The target is a DUF2288 domain-containing protein from Cyanobacteriota.

Target sequence: MSDLRAELTQSVDEAEWEWLIPHVQRDAVILVTPGLSLVDVGEALASDNSQSVQQWIDEQLITKPSIDQVGKWNGDRQKRFHTLILQPFVLVQEIAA

Starting minibinder: MRYKTIFLLIELWIDQGKMSEKDVREFIKNMAKDSKISKKSIKKLVEMLIKKYGFKELEEFLN

The predicted pose of the binder on its target:
Amino acid sequence: MSDLRAELTQSVDEAEWEWLIPHVQRDAVILVTPGLSLVDVGEALASDNSQSVQQWIDEQLITKPSIDQVGKWNGDRQKRFHTLILQPFVLVQEIAA
Amino acid sequence: MRYKTIFLLIELWIDQGKMSEKDVREFIKNMAKDSKISKKSIKKLVEMLIKKYGFKELEEFLN
């Protein structure tokens, strides 16, 4: 358990919006609210914890990027995100400022 | 086996009108190319999607 979390923590990276566009186009991007840990979400996906994932969906803490958000970010292609790749998904979270 | 959480996220996108049957088929096709998701998990996911949504085109992944 702790080894998985440590591995996920080391896998968190940063990317610009431009680098994420192909993954949005293949429906792979999960947008994670700033108040929720990317590593917590990654761990739940890796362990197939449907209870936690369902709760976050119901609370709208994880979502699919909207057309409006994508349109906004297409105008700011250097905007940076924290990322965590957990196939088949890419988890992304906006970096403040 | 990782199929339940993947189903929940696909279900969310289908119910929000953000993924069609064609989009789901392409997603599964891409996932099948990645050996990290087991064939057994993909079959379970596909069975759940066919059962809930009637996505007959996904039957190609059950072999």

All structures and binding effects described here were computed, and none has been tested by experiment.

The first mutant, K4H, replaced a lysine in the binder's first helix that lay against target D48 and hydrogen-bonded to it through the backbone. The predicted effect on binding was negative. Histidine kept both contacts and added a hydrogen bond, but binder Y3 lost its backbone bond to D48. The extra bond may not have compensated for the disturbance next door.

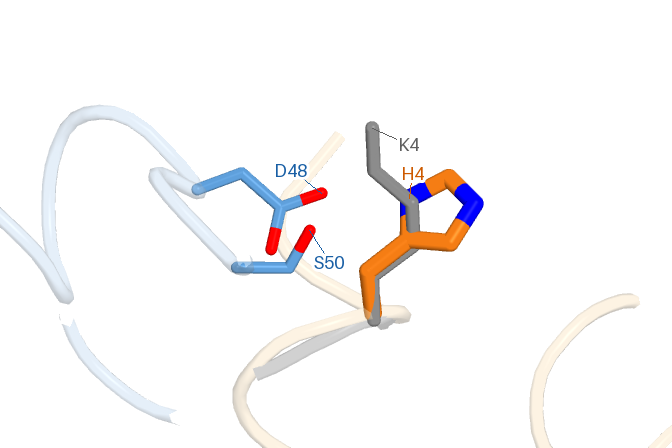
K4H near target D48 and S50, with the old side chain in gray, the new one in orange and target residues in blue. Only one of the repeated predictions is pictured each time, with dashes for its possible hydrogen bonds; the text goes by what most predictions agree on, which may be fewer bonds.

T5L removed a threonine that hydrogen-bonded to target D48 and nestled among L45, N49, S50 and V53. In silico, it looked like a major downgrade. Leucine retained only the contacts with L45, S50 and V53, and binder R2 lost its bonds to the target backbone. The site probably needed threonine's small size and hydroxyl group.

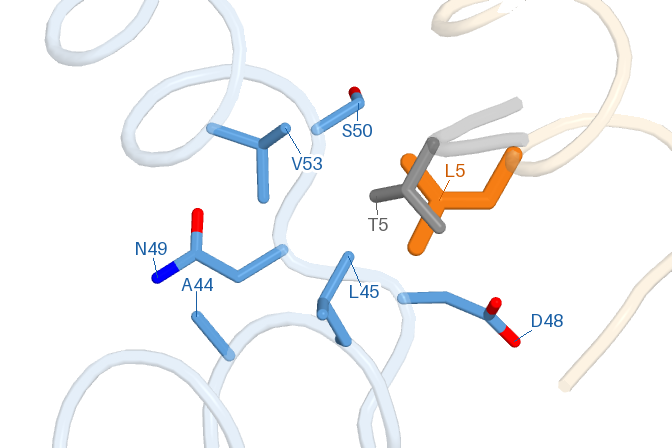
T5L among target L45, D48, N49, S50 and V53.

R2I+L8T+M19F changed three binder contacts: R2 bonded to the backbone of target L45 and Q87, L8 rested on S50, V53 and Q54, and M19 touched D27. Predicted binding worsened sharply. I2 touched only A46, T8 only Q54, and F19 stayed beside D27. Isoleucine has no side-chain hydrogen-bond donor and threonine covers less surface than leucine, so either could have contributed.

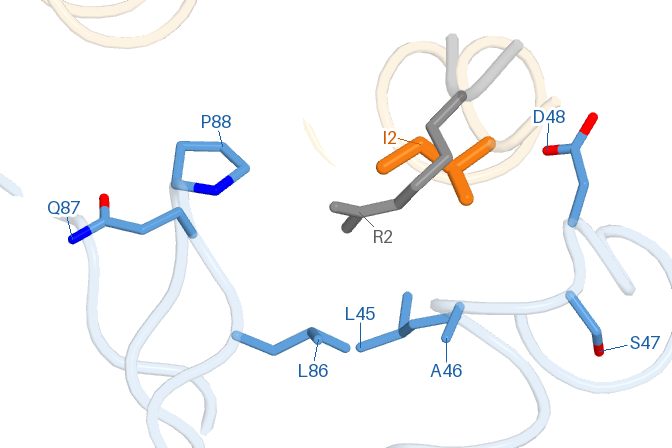
R2I near target L45, A46 and Q87.

K4S+I6D+L9I altered the lysine beside target D48, an isoleucine on P88 and F89, and a leucine against I30, I57 and F89. It was judged likely to be detrimental relative to the running best. S4 bonded to D48, I9 traded I57 for L45, and D6 lost P88. Placing a carboxylate against a nonpolar surface was a plausible cost, though its share could not be isolated.

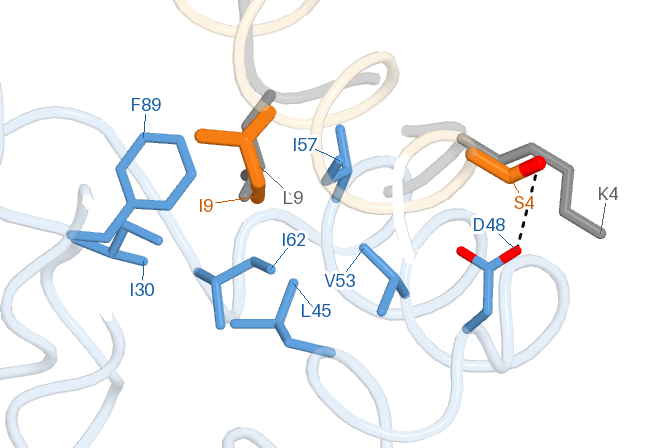
L9I and K4S with target I30, L45, D48, I57 and F89.

I37Y enlarged a binder loop residue that only grazed target Q87 and P88. The computed effect was strongly negative. Tyrosine contacted both and hydrogen-bonded to Q87, but binder M1 moved onto L45, Q87 and F89 while R2 lost its hold. The bulky ring apparently gained its contacts by displacing the binder's N-terminus.

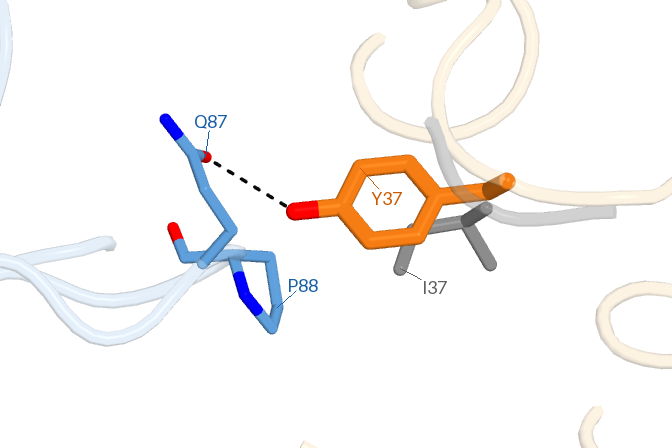
I37Y near target Q87 and P88, with the old binder laid onto the new pose.

R2K+L8Y+F27L replaced the backbone-binding arginine, the leucine on target S50, V53 and Q54, and a second-helix phenylalanine spanning target D27, P88 and F89. Modeling suggested a severe downgrade. K2 shifted to D48, which binder residues 3 and 4 released. Y8 bonded to Q54 but left V53, and L27 no longer reached target D27. With several anchors altered together, no single cause could be assigned.

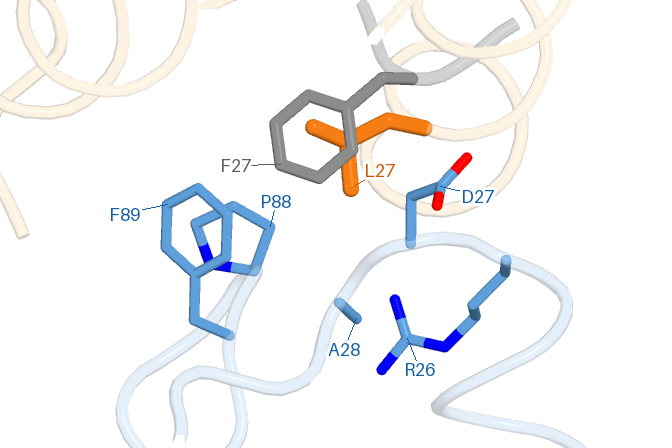
F27L beside target D27, P88 and F89.

Y3R+K4R+L12Y changed two binder residues whose backbones bonded to target D48, along with a leucine touching I57. Binding was predicted to worsen. R4 and Y12 preserved their predecessors' contacts, but R3 scarcely reached D48, and binder T5 and L8 lost L45 and V53, respectively. Neither arginine formed a salt bridge, suggesting that positive charge near D48 was not useful in itself.

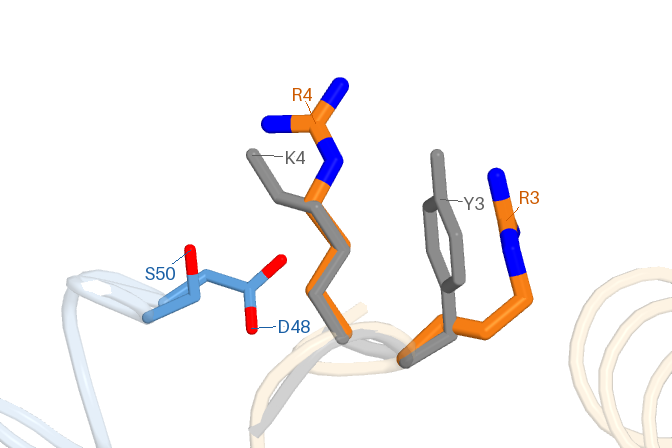
K4R and Y3R near target D48 and S50.

I6F put an aromatic ring in place of the isoleucine on target P88 and F89. It was predicted to be highly detrimental. Phenylalanine touched the same pair, but binder R2 and Y3 lost their hydrogen bonds to the target, despite new bonds from T5 and W13. The larger side chain probably changed how the helix sat.

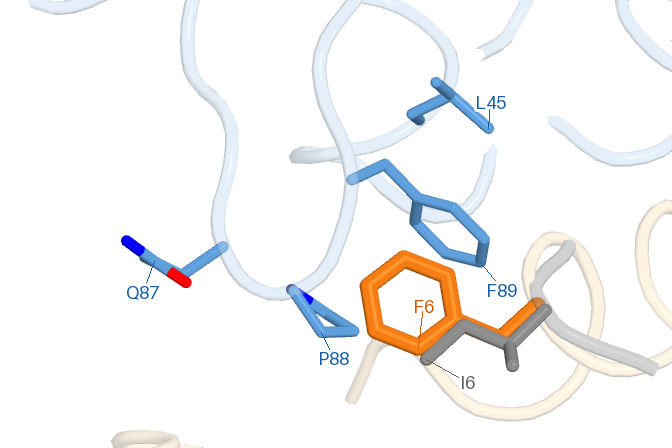
I6F beside target P88 and F89.

F27L was next tried alone, removing the binder ring that spanned target D27, P88 and F89. Its modeled effect was strongly negative. Leucine touched only P88, and binder W13 also lost F89. The ring seemed to complete an aromatic cluster that a smaller aliphatic group could not sustain.

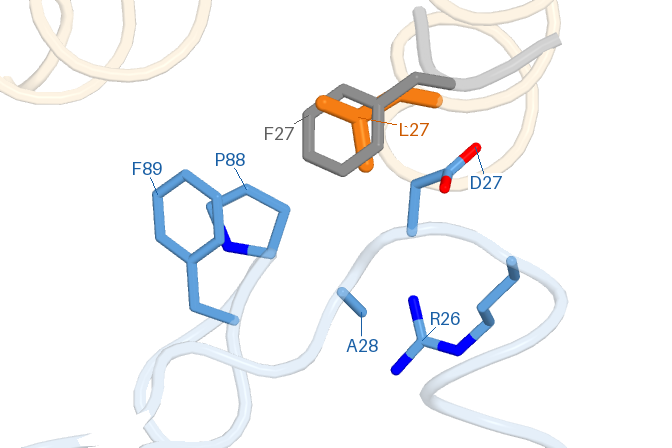
F27L with target D27, P88 and F89.

D34N neutralized a second-helix aspartate that touched target Q87. In silico, it looked like a wash. Asparagine made only glancing contact with Q87, and the rest of the interface held, suggesting that neither the charge nor the contact mattered much.

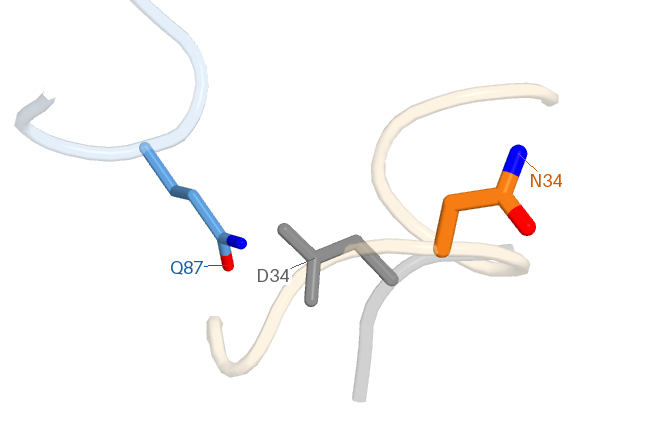
D34N beside target Q87.

K4R+M19L+M31L exchanged the lysine at target D48 and the methionines on D27 and P88. Predicted binding fell steeply. Both leucines kept those contacts, and L19 added K64, but R4 disengaged and binder R2 left L45, A46 and Q87 for D48. The rearranged N-terminus was a possible cause, although it could not be traced to one substitution.

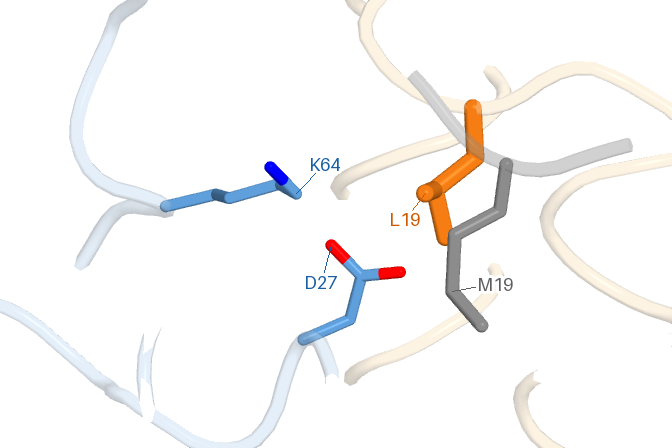
M19L near target D27 and K64.

L8F+W13R+D23Y replaced the leucine on target S50, V53 and Q54, a tryptophan touching D27, I30, K64 and F89, and an aspartate close to the like charge of D27. The combination was expected to be severely detrimental. The modeled complex was too uncertain for its contacts to be read. Exchanging a broad indole for a charged chain may have been costly, but that remained conjecture.

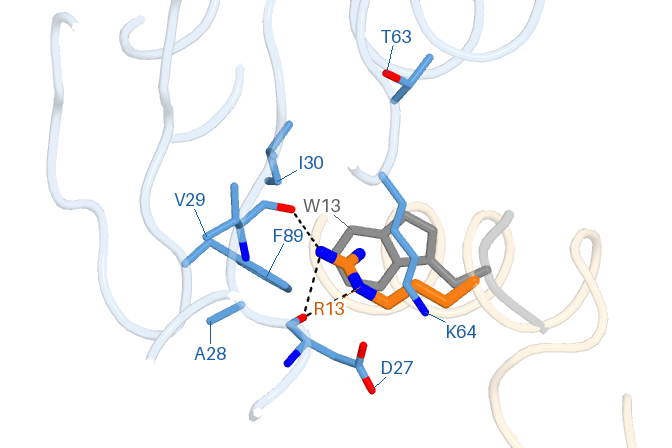
W13R with target D27, I30, K64 and F89.

L8Y on its own replaced the leucine lying across target S50, V53 and Q54. The predicted effect was strongly negative. Tyrosine retained only S50, while binder R2 gave up its bonds to the target backbone for a salt bridge with D48. Together with the threonine and phenylalanine variants, this suggested that leucine's size and shape suited this stretch of target helix.

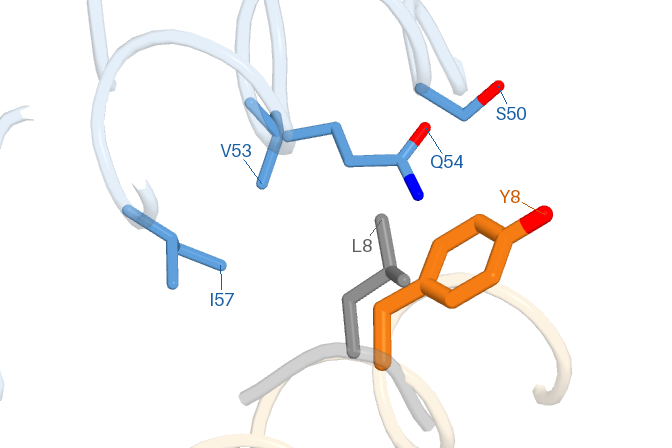
L8Y near target S50, V53 and Q54.

L9I, previously part of a triple mutant, was tested alone at the site facing target I30, I57 and F89. In silico, it looked like an upgrade, and it became the running best. Isoleucine kept I30 and F89 but lost I57. Binder L12 gained T63, W13 gave up F89 for V29 and a bond to the D27 backbone, and D23 moved away from target D27. Shifting the side-chain branch probably let the helix settle more favorably, and the earlier triple mutant's loss now pointed toward K4S or I6D.

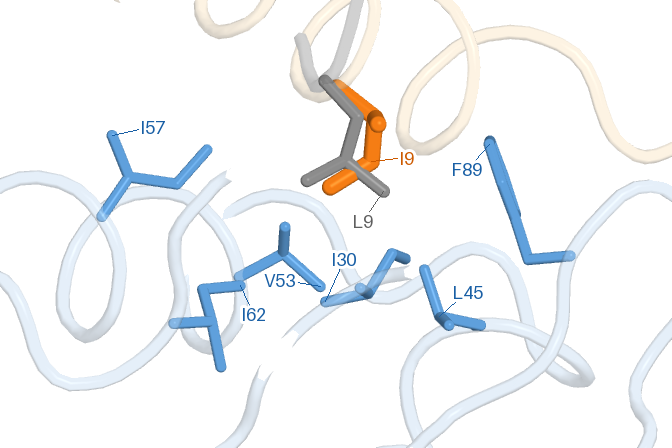
L9I among target I30, I57 and F89.

R2Y+Q16V+D34A was built on the L9I design. Binder R2 bonded to the backbone of target L45 and Q87, Q16 touched T63 and bonded to the K64 backbone, and D34 touched Q87. Predicted binding held, and the running best was unchanged. Y2 kept the Q87 bond and spread across L45, A46, D48 and P88, whereas V16 only brushed T63 and A34 lost contact. The ring's broader footprint may have offset those losses.

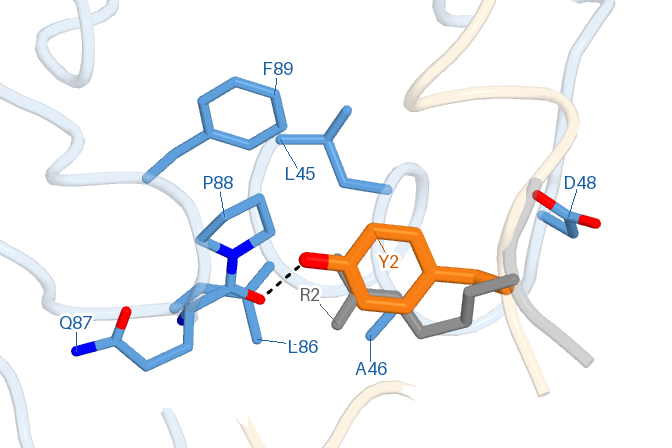
R2Y with target L45, A46, D48, Q87 and P88.

I10V shortened a first-helix residue that had no lasting contact with the target. It was judged likely to be detrimental relative to the running best. Valine made no lasting contact either, so the interface offered no explanation; poorer packing within the binder was one possibility.

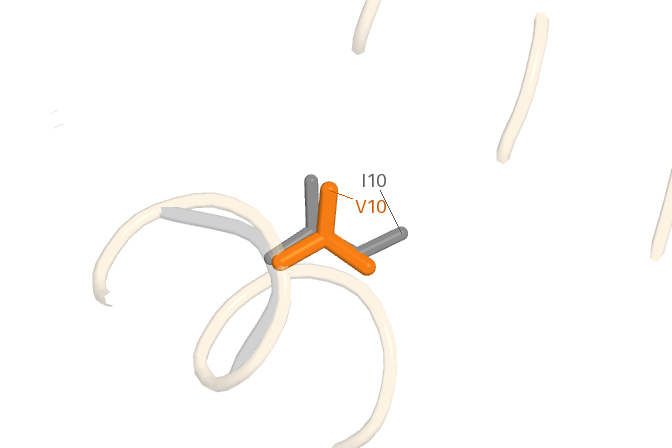
I10V, with no target residue close enough to be drawn.

L12S+K18Q+K36T, also on the L9I design, changed a leucine on target I57 and T63, a loop lysine by then out of contact, and another lysine touching Q87. The predicted effect was positive, and this mutant became the running best. S12 kept I57, Q18 reached K64, and T36 stayed on Q87. Binder I9 gained V53 and I57, and W13 regained F89 while losing its bond to D27; T5 and L8 each shed a contact. A smaller residue 12 may have let the helix sit closer, and a neutral residue 18 may have eased repulsion from target K64, but neither was tested alone.

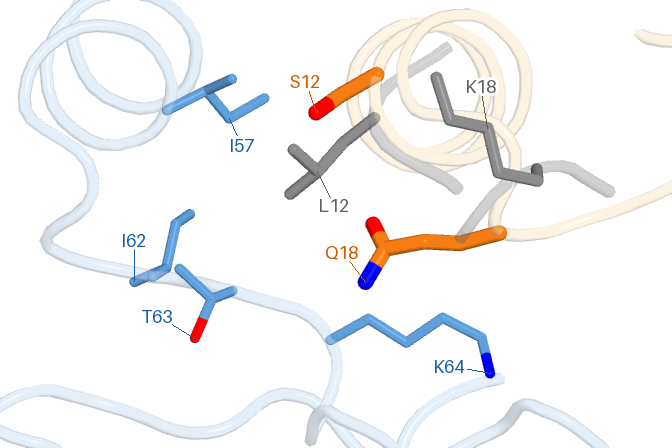
L12S and K18Q near target I57, T63 and K64.

The best design overall thus carried L9I+L12S+K18Q+K36T. It was predicted to bind far better than the starting design, with a confidently modeled interface.

Final sequence: MRYKTIFLIIESWIDQGQMSEKDVREFIKNMAKDSTISKKSIKKLVEMLIKKYGFKELEEFLN

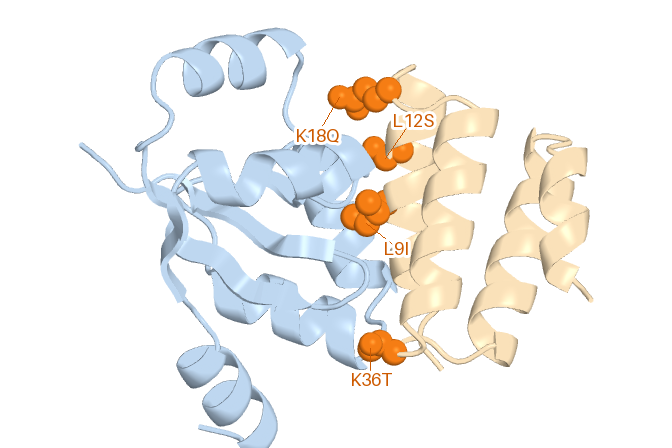
The final complex, with the target in pale blue, the binder in pale orange and the side chains that differ from the start as orange spheres.

For this target, the predictions favored a closely fitted nonpolar core. Binder I6 and F27 covered target P88 and F89, I9 lay against I30, V53, I57 and F89, and W13 spanned I30, K64 and F89. Positions 6 and 9 did best with isoleucine, position 8 with leucine along target S50 and Q54, and position 27 with its aromatic ring. The uncharged trio S12, Q18 and T36 was favored as a set, while position 34 appeared tolerant.

The predictions also favored an undisturbed polar anchor at the binder's N-terminus. The backbone of residues 3 to 5 and the small hydroxyl-bearing T5 held target D48, with lysine preferred at position 4. Position 2 needed, it seemed, a long hydrogen-bonding side chain reaching the target's Q87 backbone: arginine, or possibly tyrosine. The changes to avoid were added bulk at binder positions 5, 6, 8 and 37, and smaller side chains at 10 and 27. New hydrogen bonds or salt bridges did not rescue predicted binding when that anchor was displaced.